Reading a minibinder against Moraxella hemagglutinin

A lone histidine sits on a helix in this site on Moraxella hemagglutinin, in the company of arginines, asparagines and strands bearing hydrophobic side chains. Facing it is an 83-residue minibinder with two helices. Every structure and outcome here comes from computation, and none has been measured.

Target sequence: MWVHNADCCGVRVDGTTHGNQRFHERGFTQEKVNDIVNNYSEKGYQPGGLTVYVKKKQDSSYDVIIVNKDGQLVTAVGGNESKTNLPNRRAVMRMLNNNGGFSGVPLD

Starting binder: DEDDEELSSAERIFAIINKILQRIIEIKYELILKILKKNLSPEEYEKKKSEYQSFYNYLQSIIFDIFDEFFFKLLEEEEKESQ

A model of the two together, with the target as the first chain:
């Protein structure tokens, strides 16, 4: 029998006031985060048990979210805000290389 | 590797600093959780863990935000120079 508790059903967005402010400024919602987690284009990892979800949108721009090992949202980049737009995969990889990397294997 | 070829020396240094800061806060968080687990009942532990999870997530987000700001400012300057 599969049993879900409140923490296992999705990424928690209410982890910080600062993170929540940036999240909303960039046009993200809980629904969008859940869609990215379930329908990502690429998944990678960063040190400290972080998981990175990369989603290519229909307009060929990208959304990226990072989730810690406790299931909390750390950051969301892209969204509807033009100042954090990720126009192509190269921009995504450069951003990730500045911010924790993008490994194909889980990292401690 | 090939994904890292586009970073300047300054960017690579900042990326290393970012990784070090994230690792330091993770180590402290894990230590606190181990101490709490040894000293509290499972129910009390889960309550305290939730509080520390929120604080740890706050620190992670601040560090990422600082480096995201740097990155997007860099992209903006490069776009102006390539016009």
């Amino acid at each position: 029998m599969w049993v879900h508790n409140a923490d296992c059903c999705g990424v928690r967005v209410d982890g910080t006031t600062h993170g929540n402010q940036r999240f909303h400024e960039r046009g993200f919602t809980q629904e969008k985060v859940n869609d990215i987690v379930n329908n990502y284009s690429e998944k990678g990892y960063q040190p400290g048990g972080l998981t990175v979800y990369v989603k290519k949108k229909q307009d060929s721009s990208y959304d990226v979210i990072i989730v810690n090992k406790d299931g909390q949202l750390v950051t969301a980049v892209g969204g509807n805000e033009s100042k954090t737009n990720l126009p192509n995969r190269r921009a995504v990889m450069r951003m990730l290389n500045n911010n924790g990397g993008f490994s194909g294997v889980p990292l401690d | 590797d090939e994904d890292d070829e586009e970073l300047s020396s300054a960017e690579r240094i900042f990326a290393i600093i970012n990784k070090i800061l994230q690792r330091i806060i993770e180590i402290k968080y894990e230590l606190i959780l181990k101490i709490l687990k040894k000293n509290l009942s499972p129910e009390e532990y889960e309550k305290k863990k939730s509080e520390y999870q929120s604080f740890y997530n706050y620190l992670q987000s601040i560090i990422f935000d600082i480096f995201d700001e740097f990155f997007f400012k860099l992209l903006e300057e490069e776009e102006k120079e390539s016009q």

Each step makes replacements in the parent sequence, meaning the best design so far, and is compared with it.

Problem: Predict the effect of D4N, A15R, F71D and L74D on complex formation.

Solution: Complex formation is predicted to be strongly disfavoured, with no reliable pose. In the parent, binder Phe71 rests on target Arg94 and Met95, and binder Ala15 on target Asn98, while binder Asp4 and Leu74 make little or no contact. Charges replacing those nonpolar contacts may be costly, though no replacement is isolated.

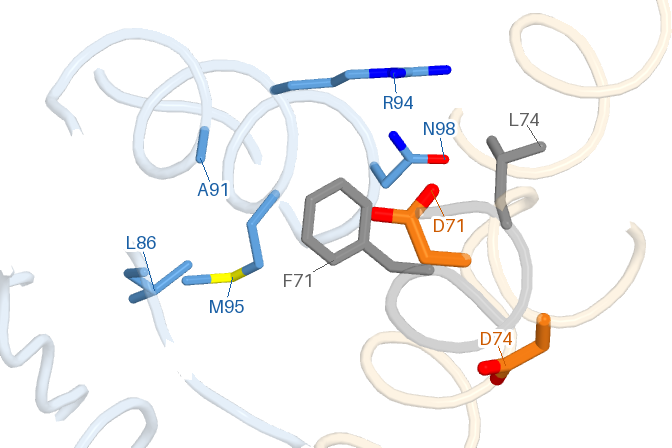
F71D and L74D overlaid on the parent's pose near target Arg94, Met95 and Asn98, with old side chains gray, new ones orange and target residues blue. The close-ups each come from a single predicted structure, whose polar contacts are dashed; a bond that most other predictions lack is treated as absent in the text.

Problem: If E2P and E6D are introduced, what happens to binding?

Solution: Predicted binding decreases. Binder position 2 stays free of steady contact, and position 6 merely brushes target Arg90 instead of Arg94. Binder Glu11 loses its hydrogen bond to target Asn98, and binder Tyr58 leaves target His18. The edited residues' own contacts do not explain the decline.

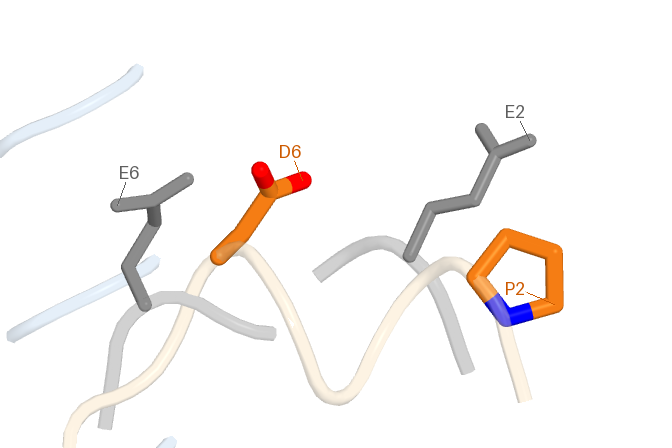
E6D and E2P, with no target residue near enough to draw.

Problem: Were the binder to carry Q53R, I62R, F72N and E78Q, how would it fare?

Solution: It is predicted to fare far worse, and no dependable pose emerges. In the parent, binder Gln53 hydrogen-bonds to target Asp70, Ile62 leans on target His18, and Glu78 pairs with target Arg94. Binder Phe72 covers target Val77, Lys83, Thr84 and Leu86, a patch that a small amide probably fills poorly, but any of the changes could contribute.

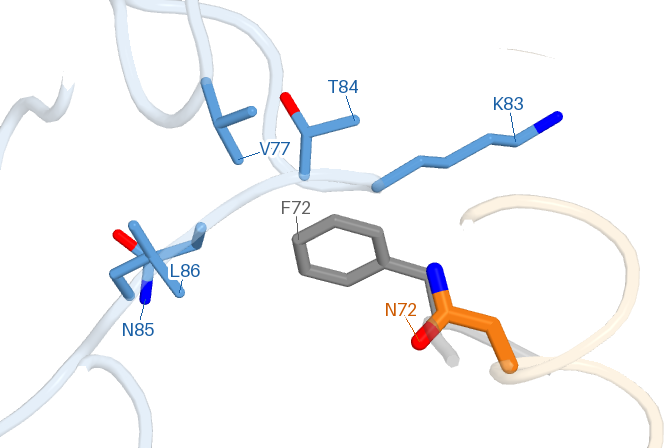
F72N overlaid on the parent's pose beside target Val77, Thr84 and Leu86.

Problem: What do E11R and D68N do to complex formation?

Solution: It is predicted to be heavily disfavoured, and the binder's placement is uncertain. Binder Glu11 and Asp68 form salt bridges with target Arg94 and Arg26 respectively in the parent. Both acids disappear here, and an arginine at binder position 11 may repel the former partner.

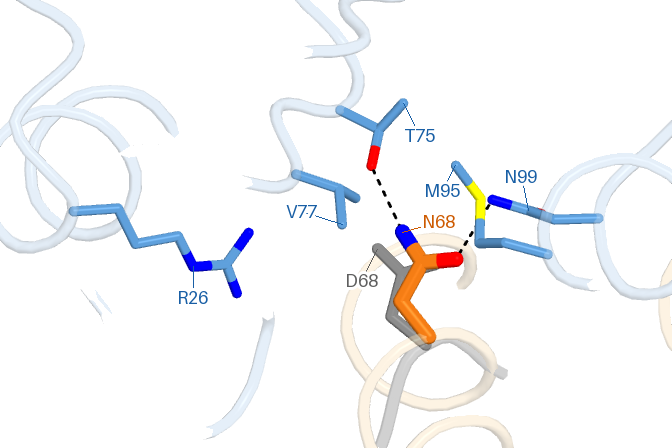
D68N near target Arg26, Thr75 and Asn99.

Problem: What happens to binding with F64W and E78Y?

Solution: Predicted binding falls sharply, leaving no trustworthy pose. The parent's Phe64 nestles among target Leu50, Ile66, Val74, Thr75 and Asn99, where tryptophan may be too bulky. Tyrosine also cannot reproduce the salt bridge from binder Glu78 to target Arg94.

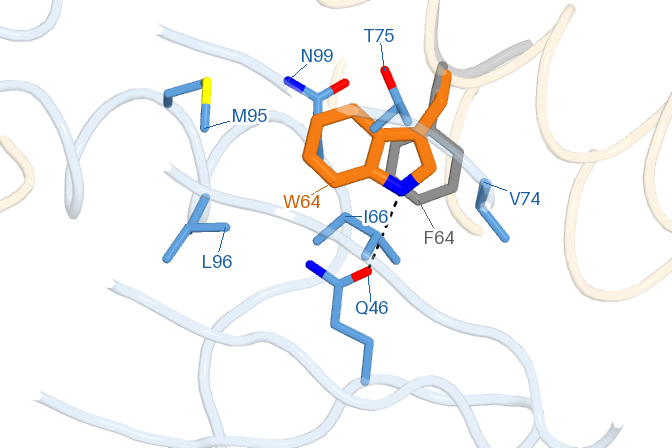
F64W among target Ile66, Val74, Thr75 and Asn99.

Problem: How would a binder with E2P, E6D, Q22M and K73E compare with the parent sequence?

Solution: It is predicted to do better and becomes the parent. Binder Met22 grazes target Leu50, where glutamine had no steady contact, while position 73 stays off the target. Binder Asn18 shifts its backbone partner from target Asn98 to Gly100, and the backbone of binder Phe67 gains a hydrogen bond to target Asn98. Since E2P and E6D alone fared worse, Q22M, K73E or both presumably make the difference, though their slim contacts hardly explain how.

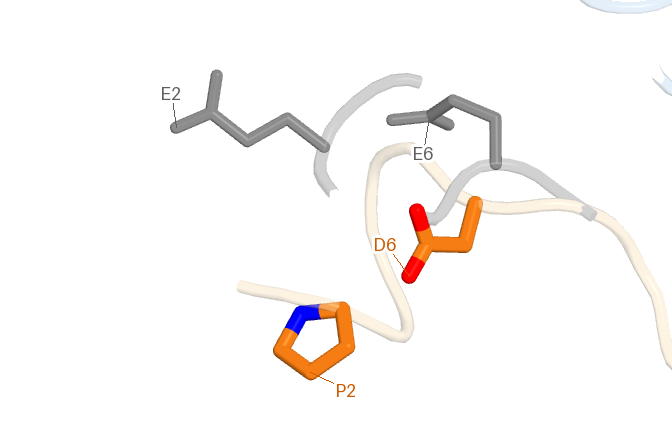
E2P and E6D, with the old binder overlaid on the new pose and no target residue near enough to draw.

Problem: Predict how N57Y, Q60A, E69L and L74I affect complex formation.

Solution: It is predicted to be strongly disfavoured, and the binder docks differently. Binder position 57 leaves target Gln72 and Leu73 for Pro47, Gly100 and Leu107. Binder position 60 loses target Val74, position 69 loses its salt bridge to target Arg22, and position 74 drifts clear. The tyrosine's new contacts belong to another pose and apparently do not compensate.

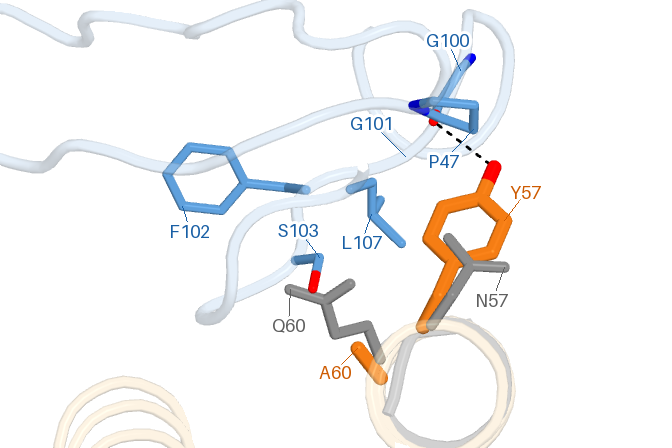
N57Y and Q60A near target Pro47, Gly100 and Phe102, with the old binder overlaid on the new pose.

Problem: If F64Q and D68V are introduced, what happens to binding?

Solution: Predicted binding increases, and both replacements are kept. Binder Gln64 gives up the ring's contacts with target Leu50 and Ile66 but stays against Val74 and Thr75, and hydrogen-bonds to the side chain and backbone of target Asn99. Binder Val68 trades a salt bridge to target Arg26 and a hydrogen bond to Asn99 for packing against Arg26 and Val77. Binder Asp6 and Asp65 also gain links to target Arg90 and Thr75 respectively. The pair may be swapping polar and nonpolar roles, so neither earns the credit alone.

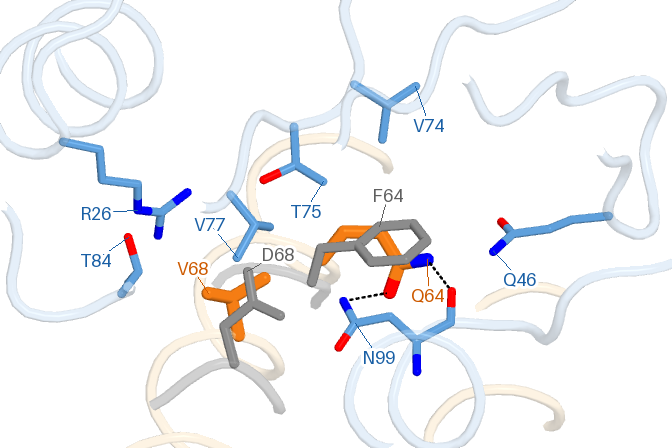
F64Q and D68V beside target Arg26, Val74, Thr75, Val77 and Asn99.

Problem: Were the binder to carry L7T, A15L, Q53N and F71D, how would it fare?

Solution: The prediction is far worse than the parent, without a credible pose. The parent's Leu7 and Ala15 lie by target Asn97, and its Gln53 bonds to target Asp70. Binder Phe71 spreads over target Arg94, Met95 and Asn98. F71D again accompanies a large drop, suggesting that aspartate cannot replace the ring even beside an arginine.

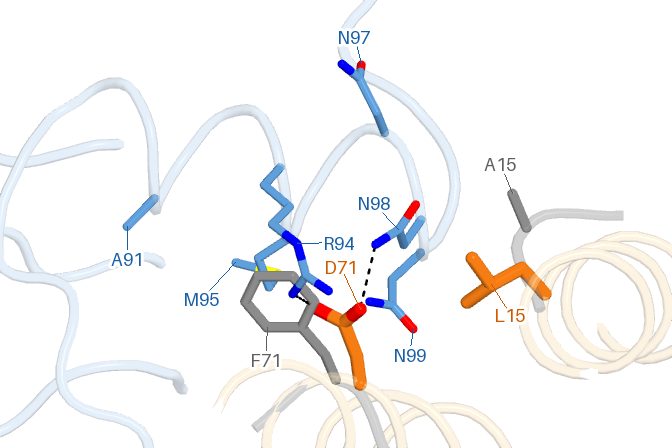
F71D and A15L near target Arg94, Met95, Asn97 and Asn98.

Problem: What effect do D65E and F72L have on complex formation?

Solution: It is predicted to be markedly disfavoured. Binder Glu65 keeps the salt bridge to target Arg26 and reaches His18, but loses the hydrogen bond to target Thr75. Binder Leu72 still meets target Val77 and Thr84, yet no longer reaches Asn85 or Leu86. Replacements that look conservative can change reach enough to matter.

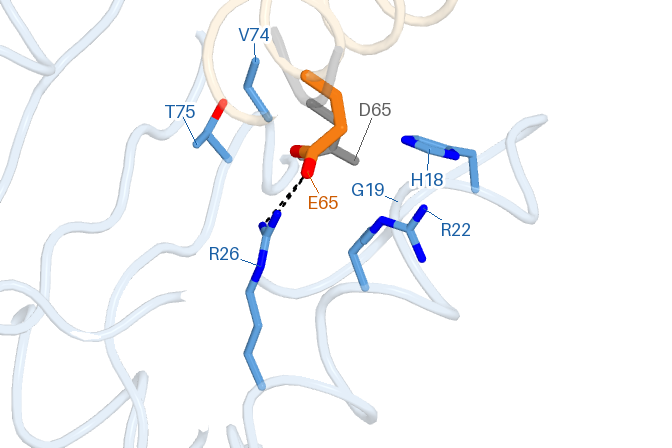
D65E among target His18, Arg22, Arg26 and Thr75.

Problem: What happens to binding with E26Q, Q64H, F67N and V68N?

Solution: Predicted binding drops steeply. New hydrogen bonds join binder Gln26 to the backbone of target Asp108, His64 to target Gln46, Asn67 to target Asn99, and Asn68 to target Thr75 and Asn99. However, the glutamine's side-chain bonds to target Asn99 and the valine's packing on target Arg26 and Val77 are gone. Because polar groups must shed water to pair up, new hydrogen bonds need not repay such losses.

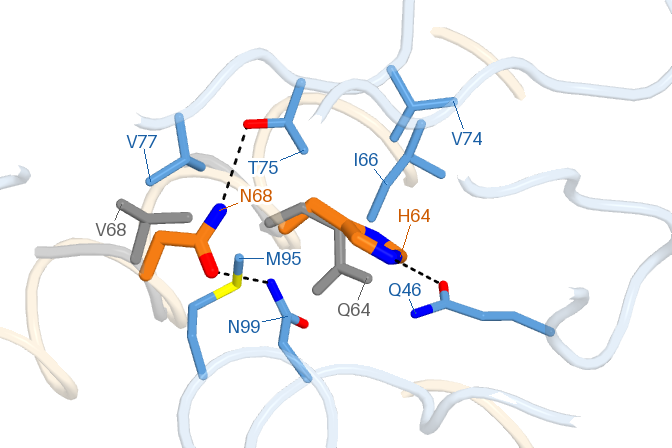
Q64H and V68N near target Gln46, Thr75, Val77 and Asn99.

Problem: How would a binder with L7I, Q64E, D65S and F72L compare with the parent sequence?

Solution: It is predicted to be much worse, with no settled pose. Binder Leu7 only skims target Asn97, but the other positions are central. Glutamate lacks the amide donor that binder Gln64 offers target Asn99, serine cannot form the salt bridge from binder Asp65 to target Arg26, and leucine has less reach than binder Phe72. These costs may add up.

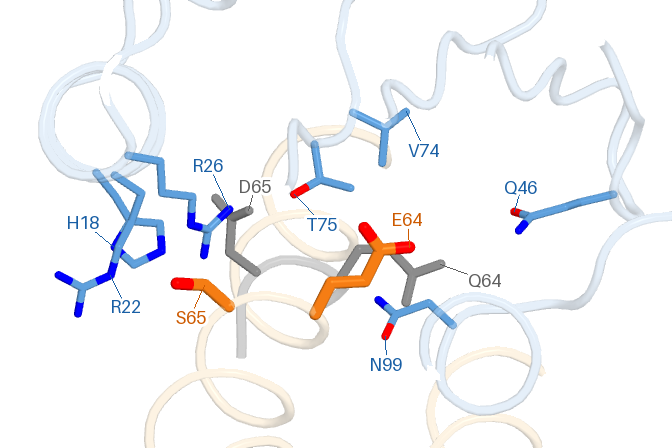
Q64E and D65S overlaid on the parent's pose near target Arg26, Thr75 and Asn99.

Problem: Predict the outcome of E11W, Q53Y, Y58N and L75E for complex formation.

Solution: It is predicted to be strongly disfavoured, and the pose moves. Binder position 11 exchanges its salt bridge to target Arg94 for a hydrogen bond to the backbone of target Asn98, while binder Glu75 pairs with that arginine. Binder Tyr53 loses the hydrogen bond to target Asp70, and Asn58 stays on target Thr16. Binder Arg23 ends up near target Lys69, a meeting of like charges that may add to the cost.

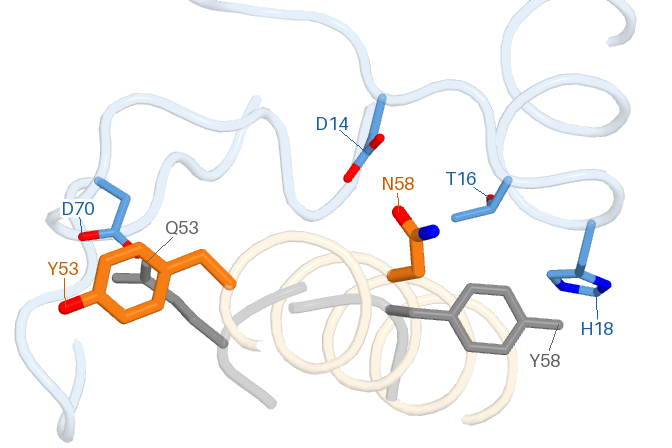
Y58N and Q53Y near target Thr16, His18 and Asp70.

Problem: If D3N, E43K, E69D and F70L are introduced, what happens to binding?

Solution: Predicted binding increases, and all four pass into the parent sequence. Binder Glu69 paired only with target Arg22, whereas the shorter Asp69 sits against it and forms salt bridges with both Arg22 and Arg26. The other positions make no steady contact before or after, so E69D is the likeliest contributor, although it is not tested alone.

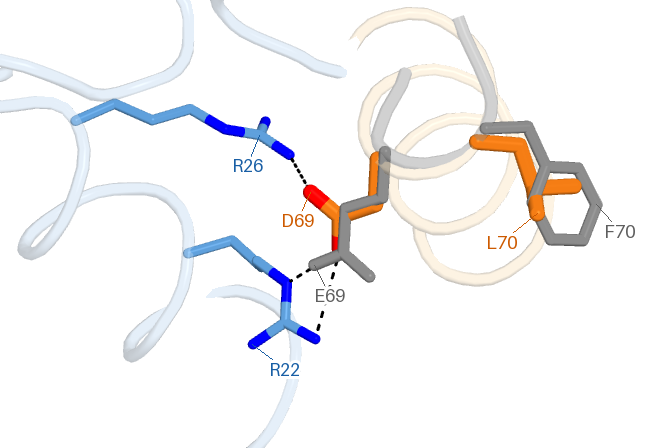
E69D and F70L with target Arg22 and Arg26.

Problem: Were the binder to carry N18A, Q60E, F71M and F72M, how would it fare?

Solution: It is predicted to fare far worse, and its position cannot be fixed with confidence. In the parent, binder Asn18 touches target Asn99, and Gln60 hydrogen-bonds to target Asn68. Binder Phe71 and Phe72 cover the surfaces around target Met95 and Leu86. Flexible methionines may substitute poorly for flat rings, though the other replacements could share the blame.

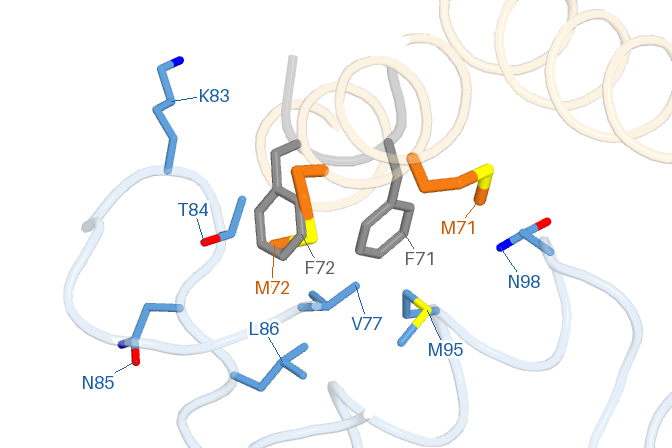
F72M and F71M overlaid on the parent's pose near target Val77, Leu86 and Met95.

Problem: What do Q53R and S61Y do to complex formation?

Solution: It is predicted to be heavily disfavoured. Binder Arg53 scarcely reaches target Asp70 despite its opposite charge, and the glutamine's hydrogen bond is lost. Binder Ser61 bonded to the backbone of target Leu73 and Val74, whereas Tyr61 bonds to that of target Gly19. Binder Asn57 and Gln60 both release target Asn68, suggesting that the larger side chains pry the helix from this region.

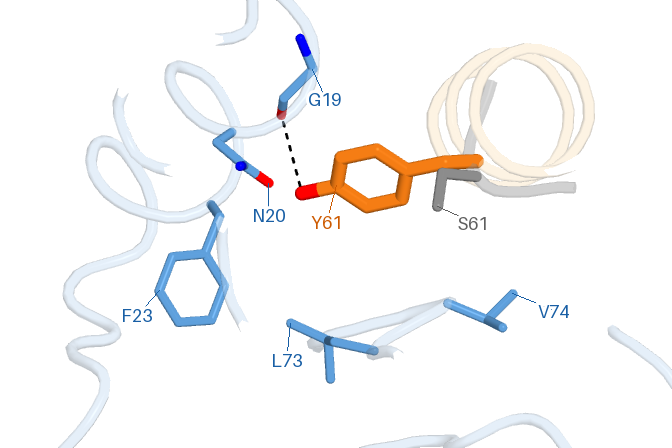
S61Y beside target Gly19, Leu73 and Val74.

Problem: What happens to binding with N3D, D65L, V68F and E78K?

Solution: Predicted binding decreases greatly, and no reliable pose is found. Binder position 3 has no steady contact in the parent, but Asp65 and Glu78 pair with target Arg26 and Arg94 respectively. Both acids are removed, one for a positive charge, and phenylalanine may crowd the space binder Val68 fills beside target Val77.

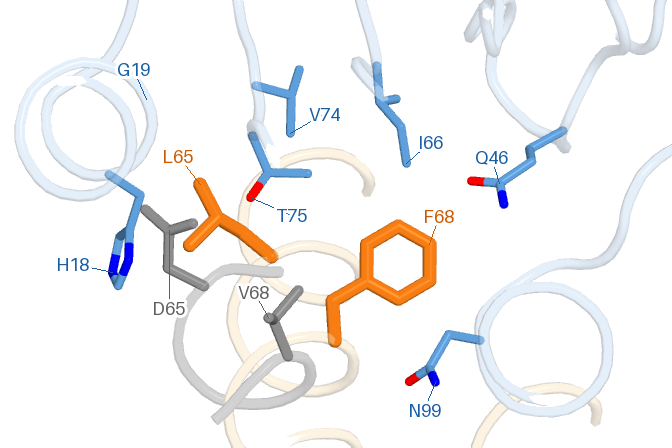
V68F and D65L near target His18, Val74, Thr75 and Asn99.

The best design is the one reached with D3N, E43K, E69D and F70L, which also inherits E2P, E6D, Q22M, K73E, F64Q and D68V. It is predicted to bind far better than the start, with a confidently modelled interface.

Final binder: DPNDEDLSSAERIFAIINKILMRIIEIKYELILKILKKNLSPKEYEKKKSEYQSFYNYLQSIIQDIFVDLFFELLEEEEKESQ

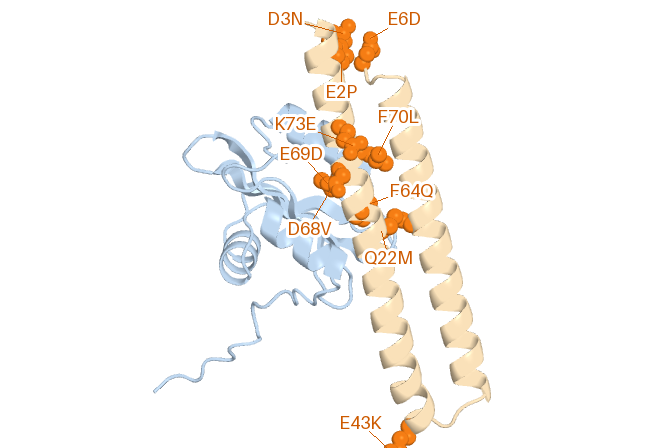
The final complex, with the target pale blue, the binder pale orange and side chains that differ from the start as orange spheres.

Although replacements came in groups, the predictions favour a consistent pattern, carried mainly by the binder's second helix. They favour aspartates at binder positions 65 and 69 facing target Arg22 and Arg26, and glutamates at 11 and 78 facing target Arg94. They favour binder Gln64 bonding to target Asn99 together with compact Val68 against target Val77, and phenylalanines at binder positions 71 and 72 over target Met95 and Leu86. Binder Gln53, Asn57, Gln60 and Ser61 supply modestly sized hydrogen-bonding groups for target Asp70, Asn68 and the backbone of Leu73 and Val74. The predictions argue against positive charges facing the target's arginines, bulky rings at binder positions 57, 61, 64 and 68, and giving up either phenylalanine at 71 or 72.